Reshaping a nanobody against ribosomal protein bS20

A methionine, set on a helical face otherwise rich in arginine and lysine, is the landmark of this site. It belongs to bS20, a small ribosomal subunit protein, here from the FCB group of bacteria.

Target sequence: MAYPLSTKKRIRQAEKSNRRNRHYKSLVRTEIKKFMATESRESGQEKLKKIYSLVDKVAQKGILHKNRAADIKSRLSRHLNTLN

Starting nanobody: QVQLQESGGGLVQAGGSLRLSCAASGTDDRPTYSGWYRQAPGKQREWVAGIMDAPLIFYADFVKGRFTISRDNAKNTVFLQMNSLKPEDTAVYYCNRRFYTGGRTESPWGKGTQVTVSS

The predicted pose of the binder on its target:
Amino acid sequence: MAYPLSTKKRIRQAEKSNRRNRHYKSLVRTEIKKFMATESRESGQEKLKKIYSLVDKVAQKGILHKNRAADIKSRLSRHLNTLN
Amino acid sequence: QVQLQESGGGLVQAGGSLRLSCAASGTDDRPTYSGWYRQAPGKQREWVAGIMDAPLIFYADFVKGRFTISRDNAKNTVFLQMNSLKPEDTAVYYCNRRFYTGGRTESPWGKGTQVTVSS
Repeated sequence: MAYPLSTKKRIRQAEKSNRRNRHYKSLVRTEIKKFMATESRESGQEKLKKIYSLVDKVAQKGILHKNRAADIKSRLSRHLNTLN
Repeated sequence: QVQLQESGGGLVQAGGSLRLSCAASGTDDRPTYSGWYRQAPGKQREWVAGIMDAPLIFYADFVKGRFTISRDNAKNTVFLQMNSLKPEDTAVYYCNRRFYTGGRTESPWGKGTQVTVSS
């Protein structure tokens, strides 16, 4: 049984969107992991700037809820304040 | 002053398991971060795993699901369960925990515990 043409297009677009969303979520997690491994405030500040920008971008794309994005930023900022 | 004490290291054969502990004393405060690090002779110290409040738990890529970080807040202790140990895991394992209270920061390190994995 063949799908109608519009249905096939919707399936391809959903798969593309899901891959994009997984990519951005993976990227956020990777950058947070790099930040967690950092021992200095100077390096941590640089990494945190990148994470803020990425998390805001991902939230604006609707991939991450804005409340989750704010929670992540708050927790990582507190961590930064413990670095020397 | 906050002090950390690691324990649980030892000699183990490849494929074996160890459970490391890092107890904090000198504070009633809960840490904002606890992390495990390791340093082999002649190498730089490298991050192994870290835990903030759940669900923020992260592992270095080389862990590959073999280690699990956890904590017991009542005992102010963080753990590293290490399974499927390999000779390349041989190192001194250090605990670093971060405490932040009213603008005051303490980030003590433990003295380390030796883990030796024989082939």

Numbering runs sequentially along each chain, with no antibody scheme. All structures and binding outcomes here are computed, and none has been measured.

The methionine is target Met36, initially contacted by the binder's Tyr33, Met52 and Phe58. Each variant carries several binder substitutions and is compared with the template, the best design so far.

The first variant is Y33A+G50I+F58E. Tyr33 in CDR1 rests against target Met36 and His79. In CDR2, Gly50 grazes Met36, and Phe58 covers target Arg29, Ile32, Lys33 and Met36. Predicted affinity stands far below the template's, with no reliable pose. Removing two rings while adding bulk at position 50 may disrupt the fit around Met36.

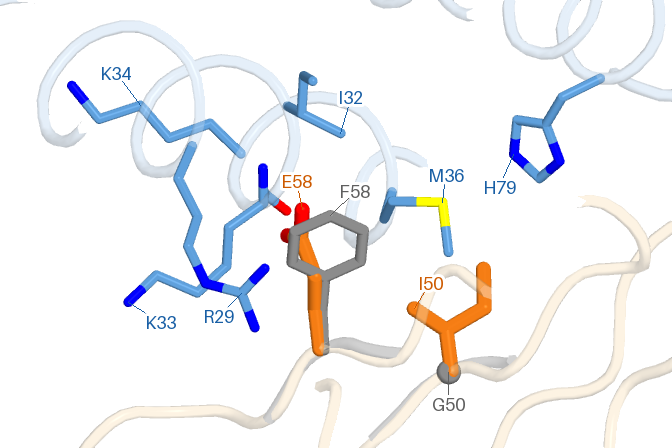
F58E and G50I, overlaid on the template's pose near target Arg29, Lys33 and Met36, with old side chains gray, new ones orange and target residues blue. Dashes in these pictures mark polar contacts in a single prediction; the description keeps to bonds found in a majority of the models.

F58Y+S107D adds a hydroxyl to that Phe58 ring and replaces Ser107 in CDR3, which hydrogen-bonds to the backbone of target Thr82. Our model estimates that binding drops sharply, and it cannot place the binder with confidence. Aspartate cannot donate a hydrogen bond as serine does, though either substitution could be responsible.

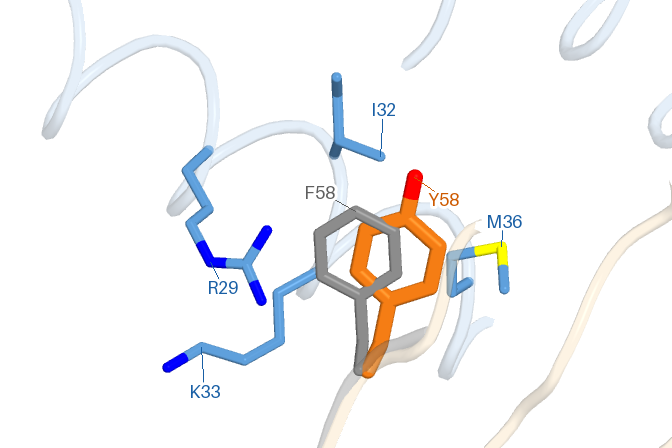
F58Y, overlaid on the template's pose beside target Arg29, Ile32, Lys33 and Met36.

P55D+F58I changes Pro55, a CDR2 residue without steady target contact, along with Phe58 over target Met36. The binder is expected to bind less tightly. Its pose is uncertain, so contacts offer no explanation.

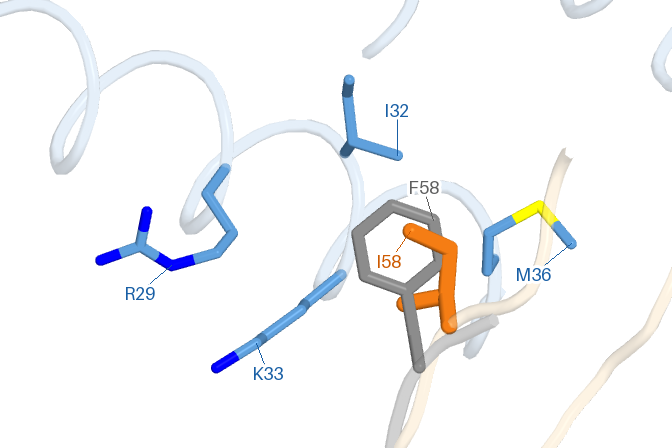
F58I beside target Arg29, Ile32, Lys33 and Met36.

Y59F+R98Y alters Tyr59 in CDR2, which brushes target Lys33, and Arg98 in CDR3, which lies against target Thr82. This variant is predicted to underperform the template by a wide margin. No dependable pose emerges; a rigid ring may fit poorly where flexible arginine lay.

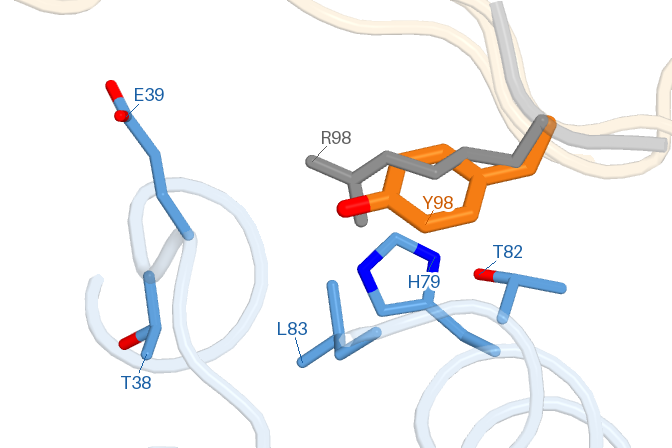
R98Y, overlaid on the template's pose near target Glu39, His79 and Thr82.

D53E+I57P acts on CDR2, where Asp53 forms a salt bridge with target Arg75 and the backbone of Ile57 hydrogen-bonds to target Arg29. On this prediction, binding would be much weaker, with the pose unresolved. Proline may distort the loop, or the longer acid may sit badly.

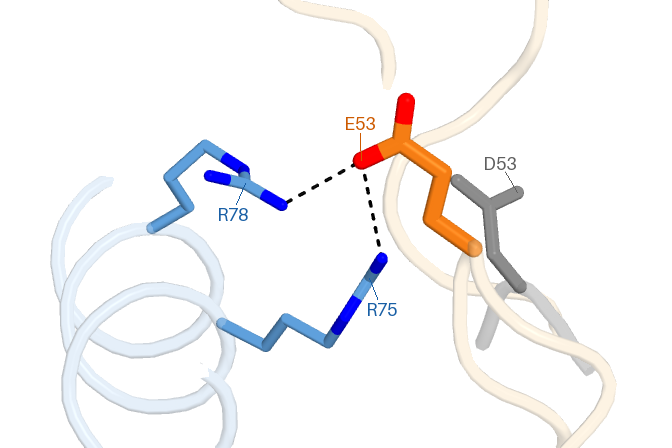
D53E near target Arg75 and Arg78.

I57F+T105I pairs Ile57 with Thr105 in CDR3, which hydrogen-bonds to the backbone of target Asn81 and touches Thr82. The computed effect on binding is about neutral, and the template stays. Phe57 only skims target Arg29, while Ile105 keeps the Thr82 contact. Positions 57, 105 and 107 lose their hydrogen bonds, perhaps offset by a new one from Arg98 to target His79 and by Asp53 settling against target Arg75.

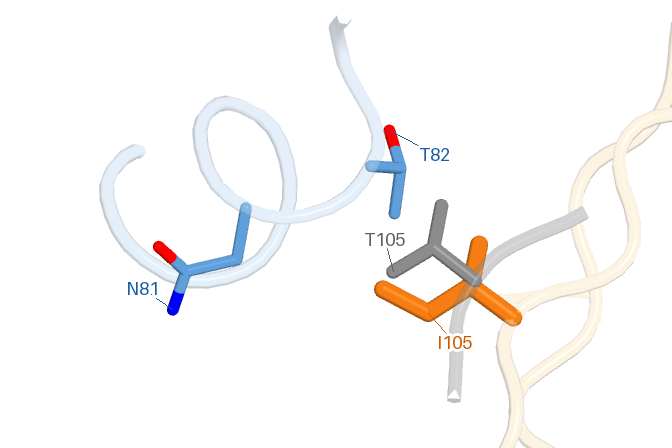
T105I beside target Asn81 and Thr82.

I57T+T105A puts smaller residues at the same two positions, facing target Arg29 and Asn81. Predicted affinity stands roughly level with the template's, so neither is kept. Thr57 retains the backbone bond, Ala105 makes only light contact, and binder Met52 leaves target His79. The hydrogen bond from Thr105 appears dispensable.

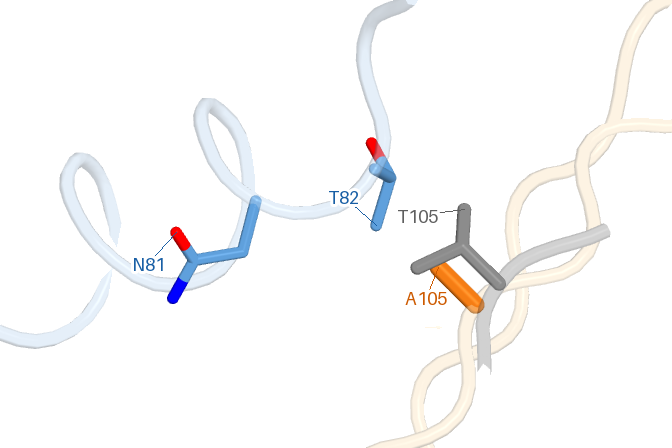
T105A beside target Asn81 and Thr82.

L56Y+T105A combines that removal of the Thr105 hydroxyl with a change at Leu56 in CDR2, which grazes target Arg68 and Arg75. Our model estimates a large boost in binding, and this becomes the template. Tyr56 hydrogen-bonds to target Arg68 and Asp71 and nestles against Arg68, Ile72 and Arg75, while Ala105 remains peripheral. A ring with a polar tip suits such mixed surroundings and probably explains the gain, although it is never tested alone.

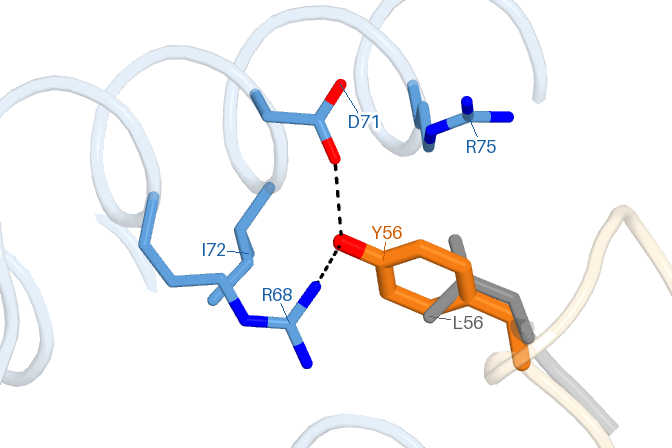
L56Y among target Arg68, Asp71, Ile72 and Arg75.

D53T+Y56L+A105N replaces Asp53, paired with target Arg75, the newly placed Tyr56, and Ala105, near target Asn81. The binder is expected to bind less tightly. Thr53 and Leu56 both touch Arg75, but the salt bridge and the tyrosine's hydrogen bonds are gone. Asn105 adds little, and binder Tyr37 leaves target Glu39. Losing those polar contacts without compensation is a plausible cause.

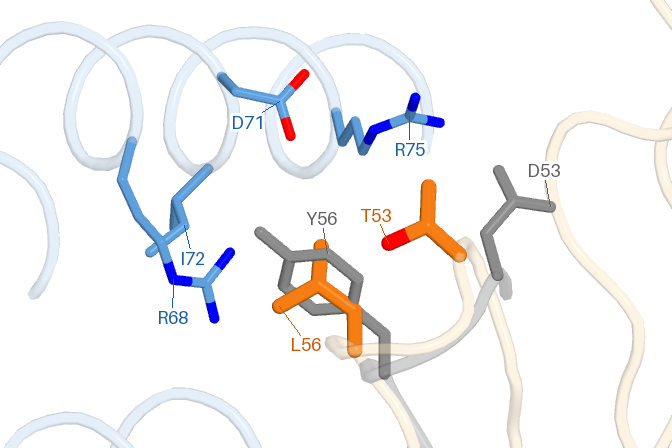
Y56L and D53T near target Arg68, Asp71, Ile72 and Arg75.

Y56I+F58R+Y59R exchanges three CDR2 rings: Tyr56 against target Arg68, Phe58 over target Met36, and Tyr59 near target Lys33. The variant is predicted to fall far short of the template and has no trustworthy pose. Two added arginines are likely repelled by this basic surface.

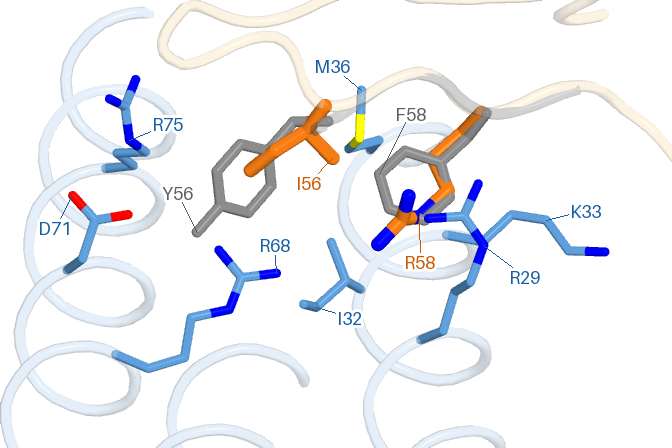
Y56I and F58R, overlaid on the template's pose near target Arg29, Lys33, Met36 and Arg68.

M52F+Y59Q+Y100E changes Met52 in CDR2, which lies among target Met36, Leu76 and His79, together with Tyr59 near target Lys33 and Tyr100 in CDR3, against target Arg78 and Asn81. On this prediction, binding would be far weaker. The pose is unsettled, perhaps because phenylalanine cannot bend into the space methionine fills, or because two tyrosines are lost.

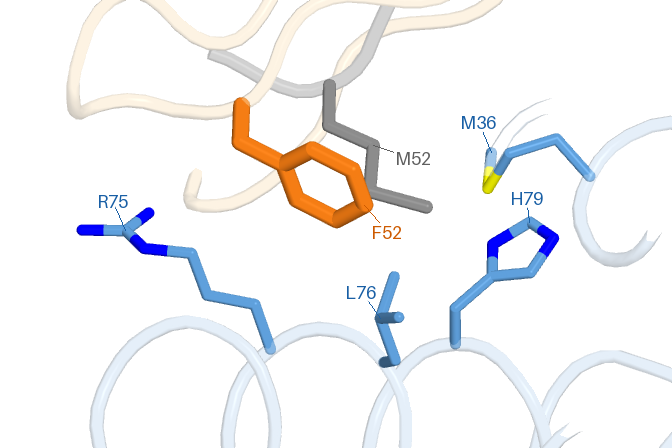
M52F among target Met36, Arg75, Leu76 and His79.

Y33F+D53R+I57Y alters Tyr33 on target Met36 and His79, Asp53 at target Arg75, and Ile57 at target Arg29. The computed effect on binding is strongly unfavorable, with no clear placement. Arg53 would set a positive charge against Arg75, making it a natural suspect.

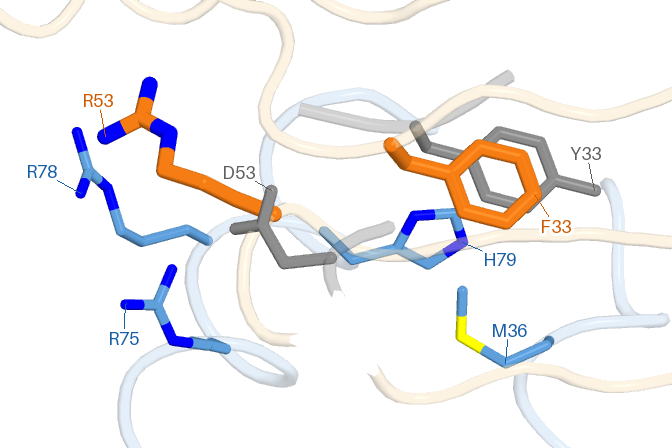
Y33F and D53R near target Met36, Arg75, Arg78 and His79.

P55D+F58E introduces acids at Pro55, now brushing target Arg29 and Arg68, and Phe58, still covering target Met36. Predicted affinity stands far below the template's. No reliable pose explains why, but complementary charge alone seems insufficient in this Tyr56-bearing loop.

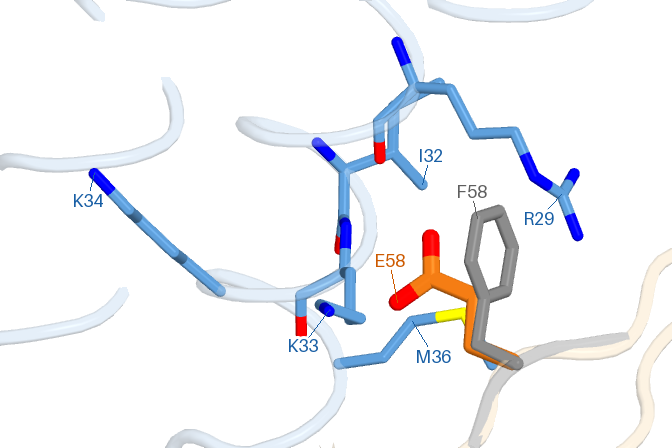
F58E, overlaid on the template's pose near target Arg29, Lys33 and Met36.

Y56L+F58E+F99Y replaces Tyr56, bonded to target Arg68 and Asp71, Phe58 over target Met36, and Phe99, a CDR3 residue with no steady contact. Our model estimates improved binding, and all three substitutions enter the template. Glu58 forms a salt bridge with target Arg29 while still lying against Arg29, Lys33 and Met36. Leu56 lightly touches a broad patch that includes target Ile32 and Leu76, Tyr99 grazes target Thr82, and binder Tyr37 leaves target Glu39. Both Y56L and F58E appeared in losing variants, so their value seems to depend on context; perhaps the smaller leucine lets the loop position the glutamate.

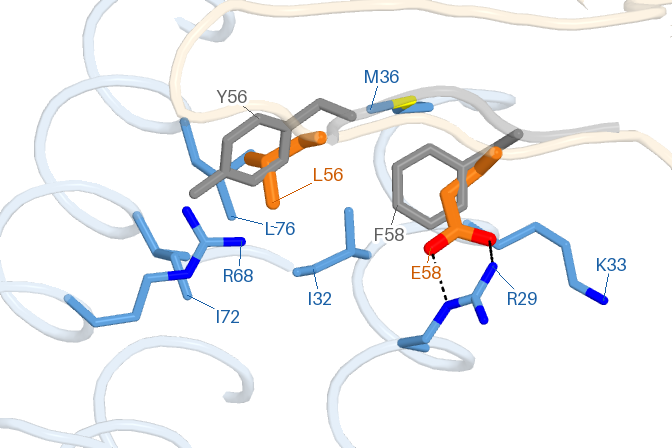
Y56L and F58E among target Arg29, Ile32, Lys33, Met36, Arg68 and Leu76.

D53E+Y100T lengthens Asp53, paired with target Arg75, and shrinks Tyr100, against target Arg78 and Asn81. The binder is expected to bind less tightly. Glu53 touches Arg75 without a salt bridge, and Thr100 merely skims target Thr82. Reduced coverage by CDR3 may contribute, and keeping a charge evidently does not guarantee keeping its partner.

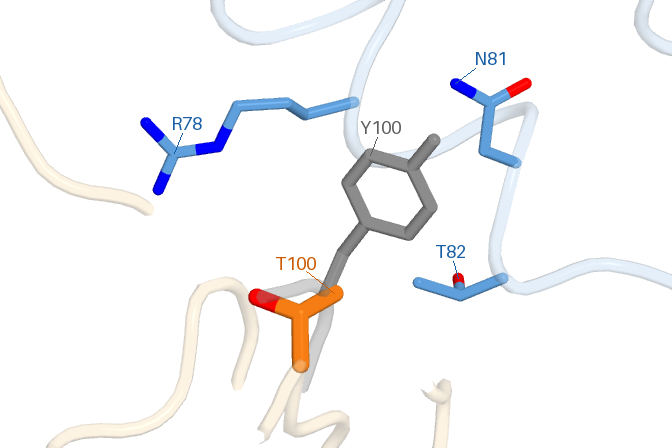
Y100T near target Arg78, Asn81 and Thr82.

T32I+M52I changes Thr32 in CDR1, lightly touching target Arg78 and Thr82, and Met52, among target Met36, Leu76 and His79. This variant is predicted to underperform the template badly, and its pose is doubtful. As with phenylalanine, branched isoleucine may lack the flexibility that position 52 seems to need.

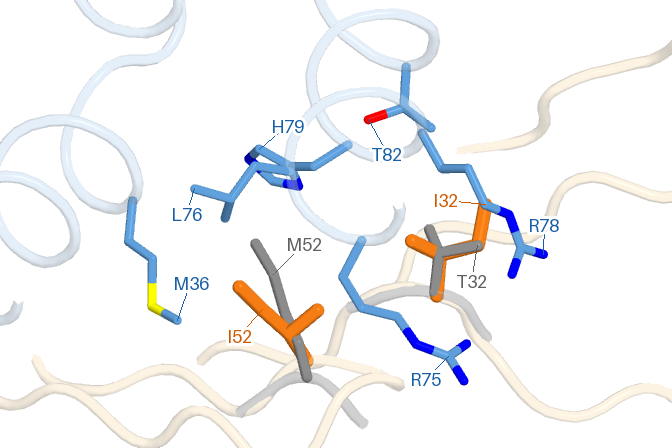
M52I and T32I, overlaid on the template's pose near target Met36, Leu76, His79 and Thr82.

Y33I+Y99T+Y100F replaces three tyrosines: Tyr33 on target Met36 and His79, Tyr99 near target Thr82, and Tyr100 on target Arg78 and Asn81. On this prediction, binding would be much weaker, with no credible pose. Two rings and the hydroxyl at position 100 disappear together, so the cause cannot be singled out.

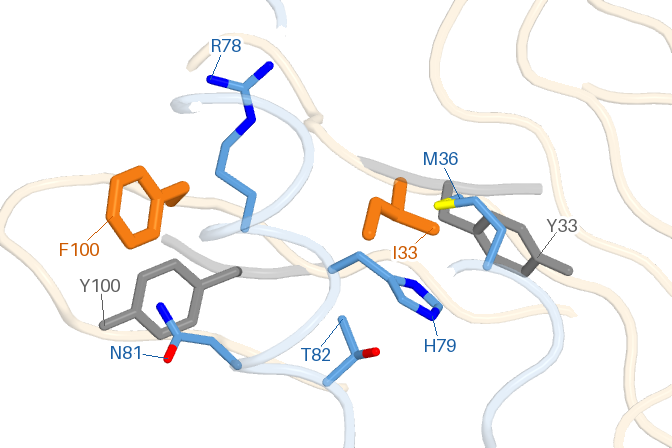
Y33I and Y100F near target Met36, Arg78, His79 and Asn81.

D53S+P55D moves an acid along CDR2. Asp53 forms the salt bridge with target Arg75, and Pro55 now has a backbone hydrogen bond to target Arg68. The computed effect on binding is favorable, and both substitutions are kept. Ser53 still touches Arg75, and Asp55 preserves the backbone bond. Binder Met52 gains a backbone hydrogen bond to Arg75, while Leu56 settles against target Ile32 and Arg75. The loop seems to seat more closely at unchanged charge, outweighing the lost salt bridge. P55D earlier accompanied losses, so the credit belongs to the pair in this setting.

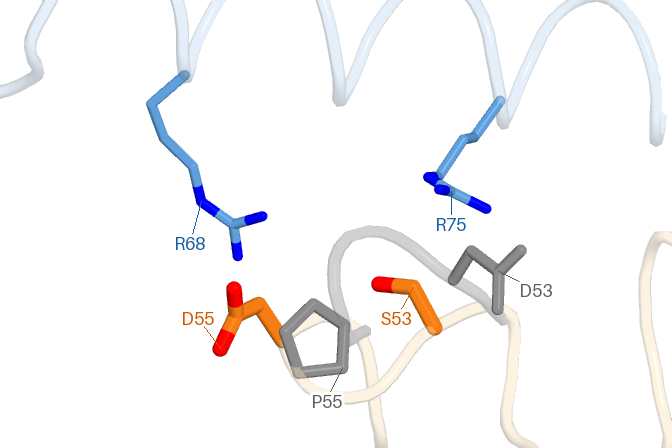
D53S and P55D near target Arg68 and Arg75.

This variant is the best overall, predicted to bind far better than the starting nanobody and with a confidently modelled interface. It carries D53S+P55D+F58E+F99Y+T105A, with position 56 back at leucine.

Final nanobody: QVQLQESGGGLVQAGGSLRLSCAASGTDDRPTYSGWYRQAPGKQREWVAGIMSADLIEYADFVKGRFTISRDNAKNTVFLQMNSLKPEDTAVYYCNRRYYTGGRAESPWGKGTQVTVSS

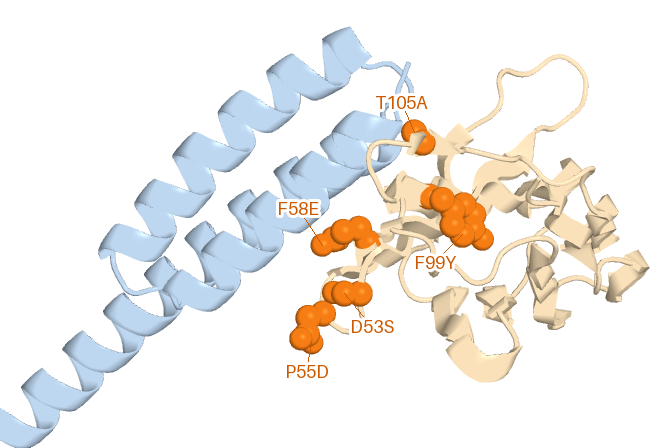
The final complex, with the target pale blue, the binder pale orange and side chains that differ from the start as orange spheres.

The predictions favor a nonpolar core over target Met36, Leu76 and His79, supplied by the binder's aromatic Tyr33 and flexible Met52, with framework Trp47 alongside. Every variant that alters position 33 or 52 loses ground, though always with other substitutions present. Around that core, they favor matched charges: binder Glu58 with target Arg29, binder Asp61 with target Lys33, and binder Arg45 with target Glu39. Only the first of these pairs is probed by substitution.

CDR2 is best treated as a unit. Tyr56 suits the loop containing Phe58, whereas the best combination has a small Ser53, an acidic Asp55, a nonpolar Leu56 and Glu58. In CDR3, the predictions favor keeping Tyr100 against target Arg78 and Asn81, with Arg98 and Ser107 bonding to the backbone of target Thr82; position 105 is tolerant. They argue against adding arginines to CDR2, placing proline at 57, stripping the core's side chains, or assuming that an acid will help simply because the target is basic.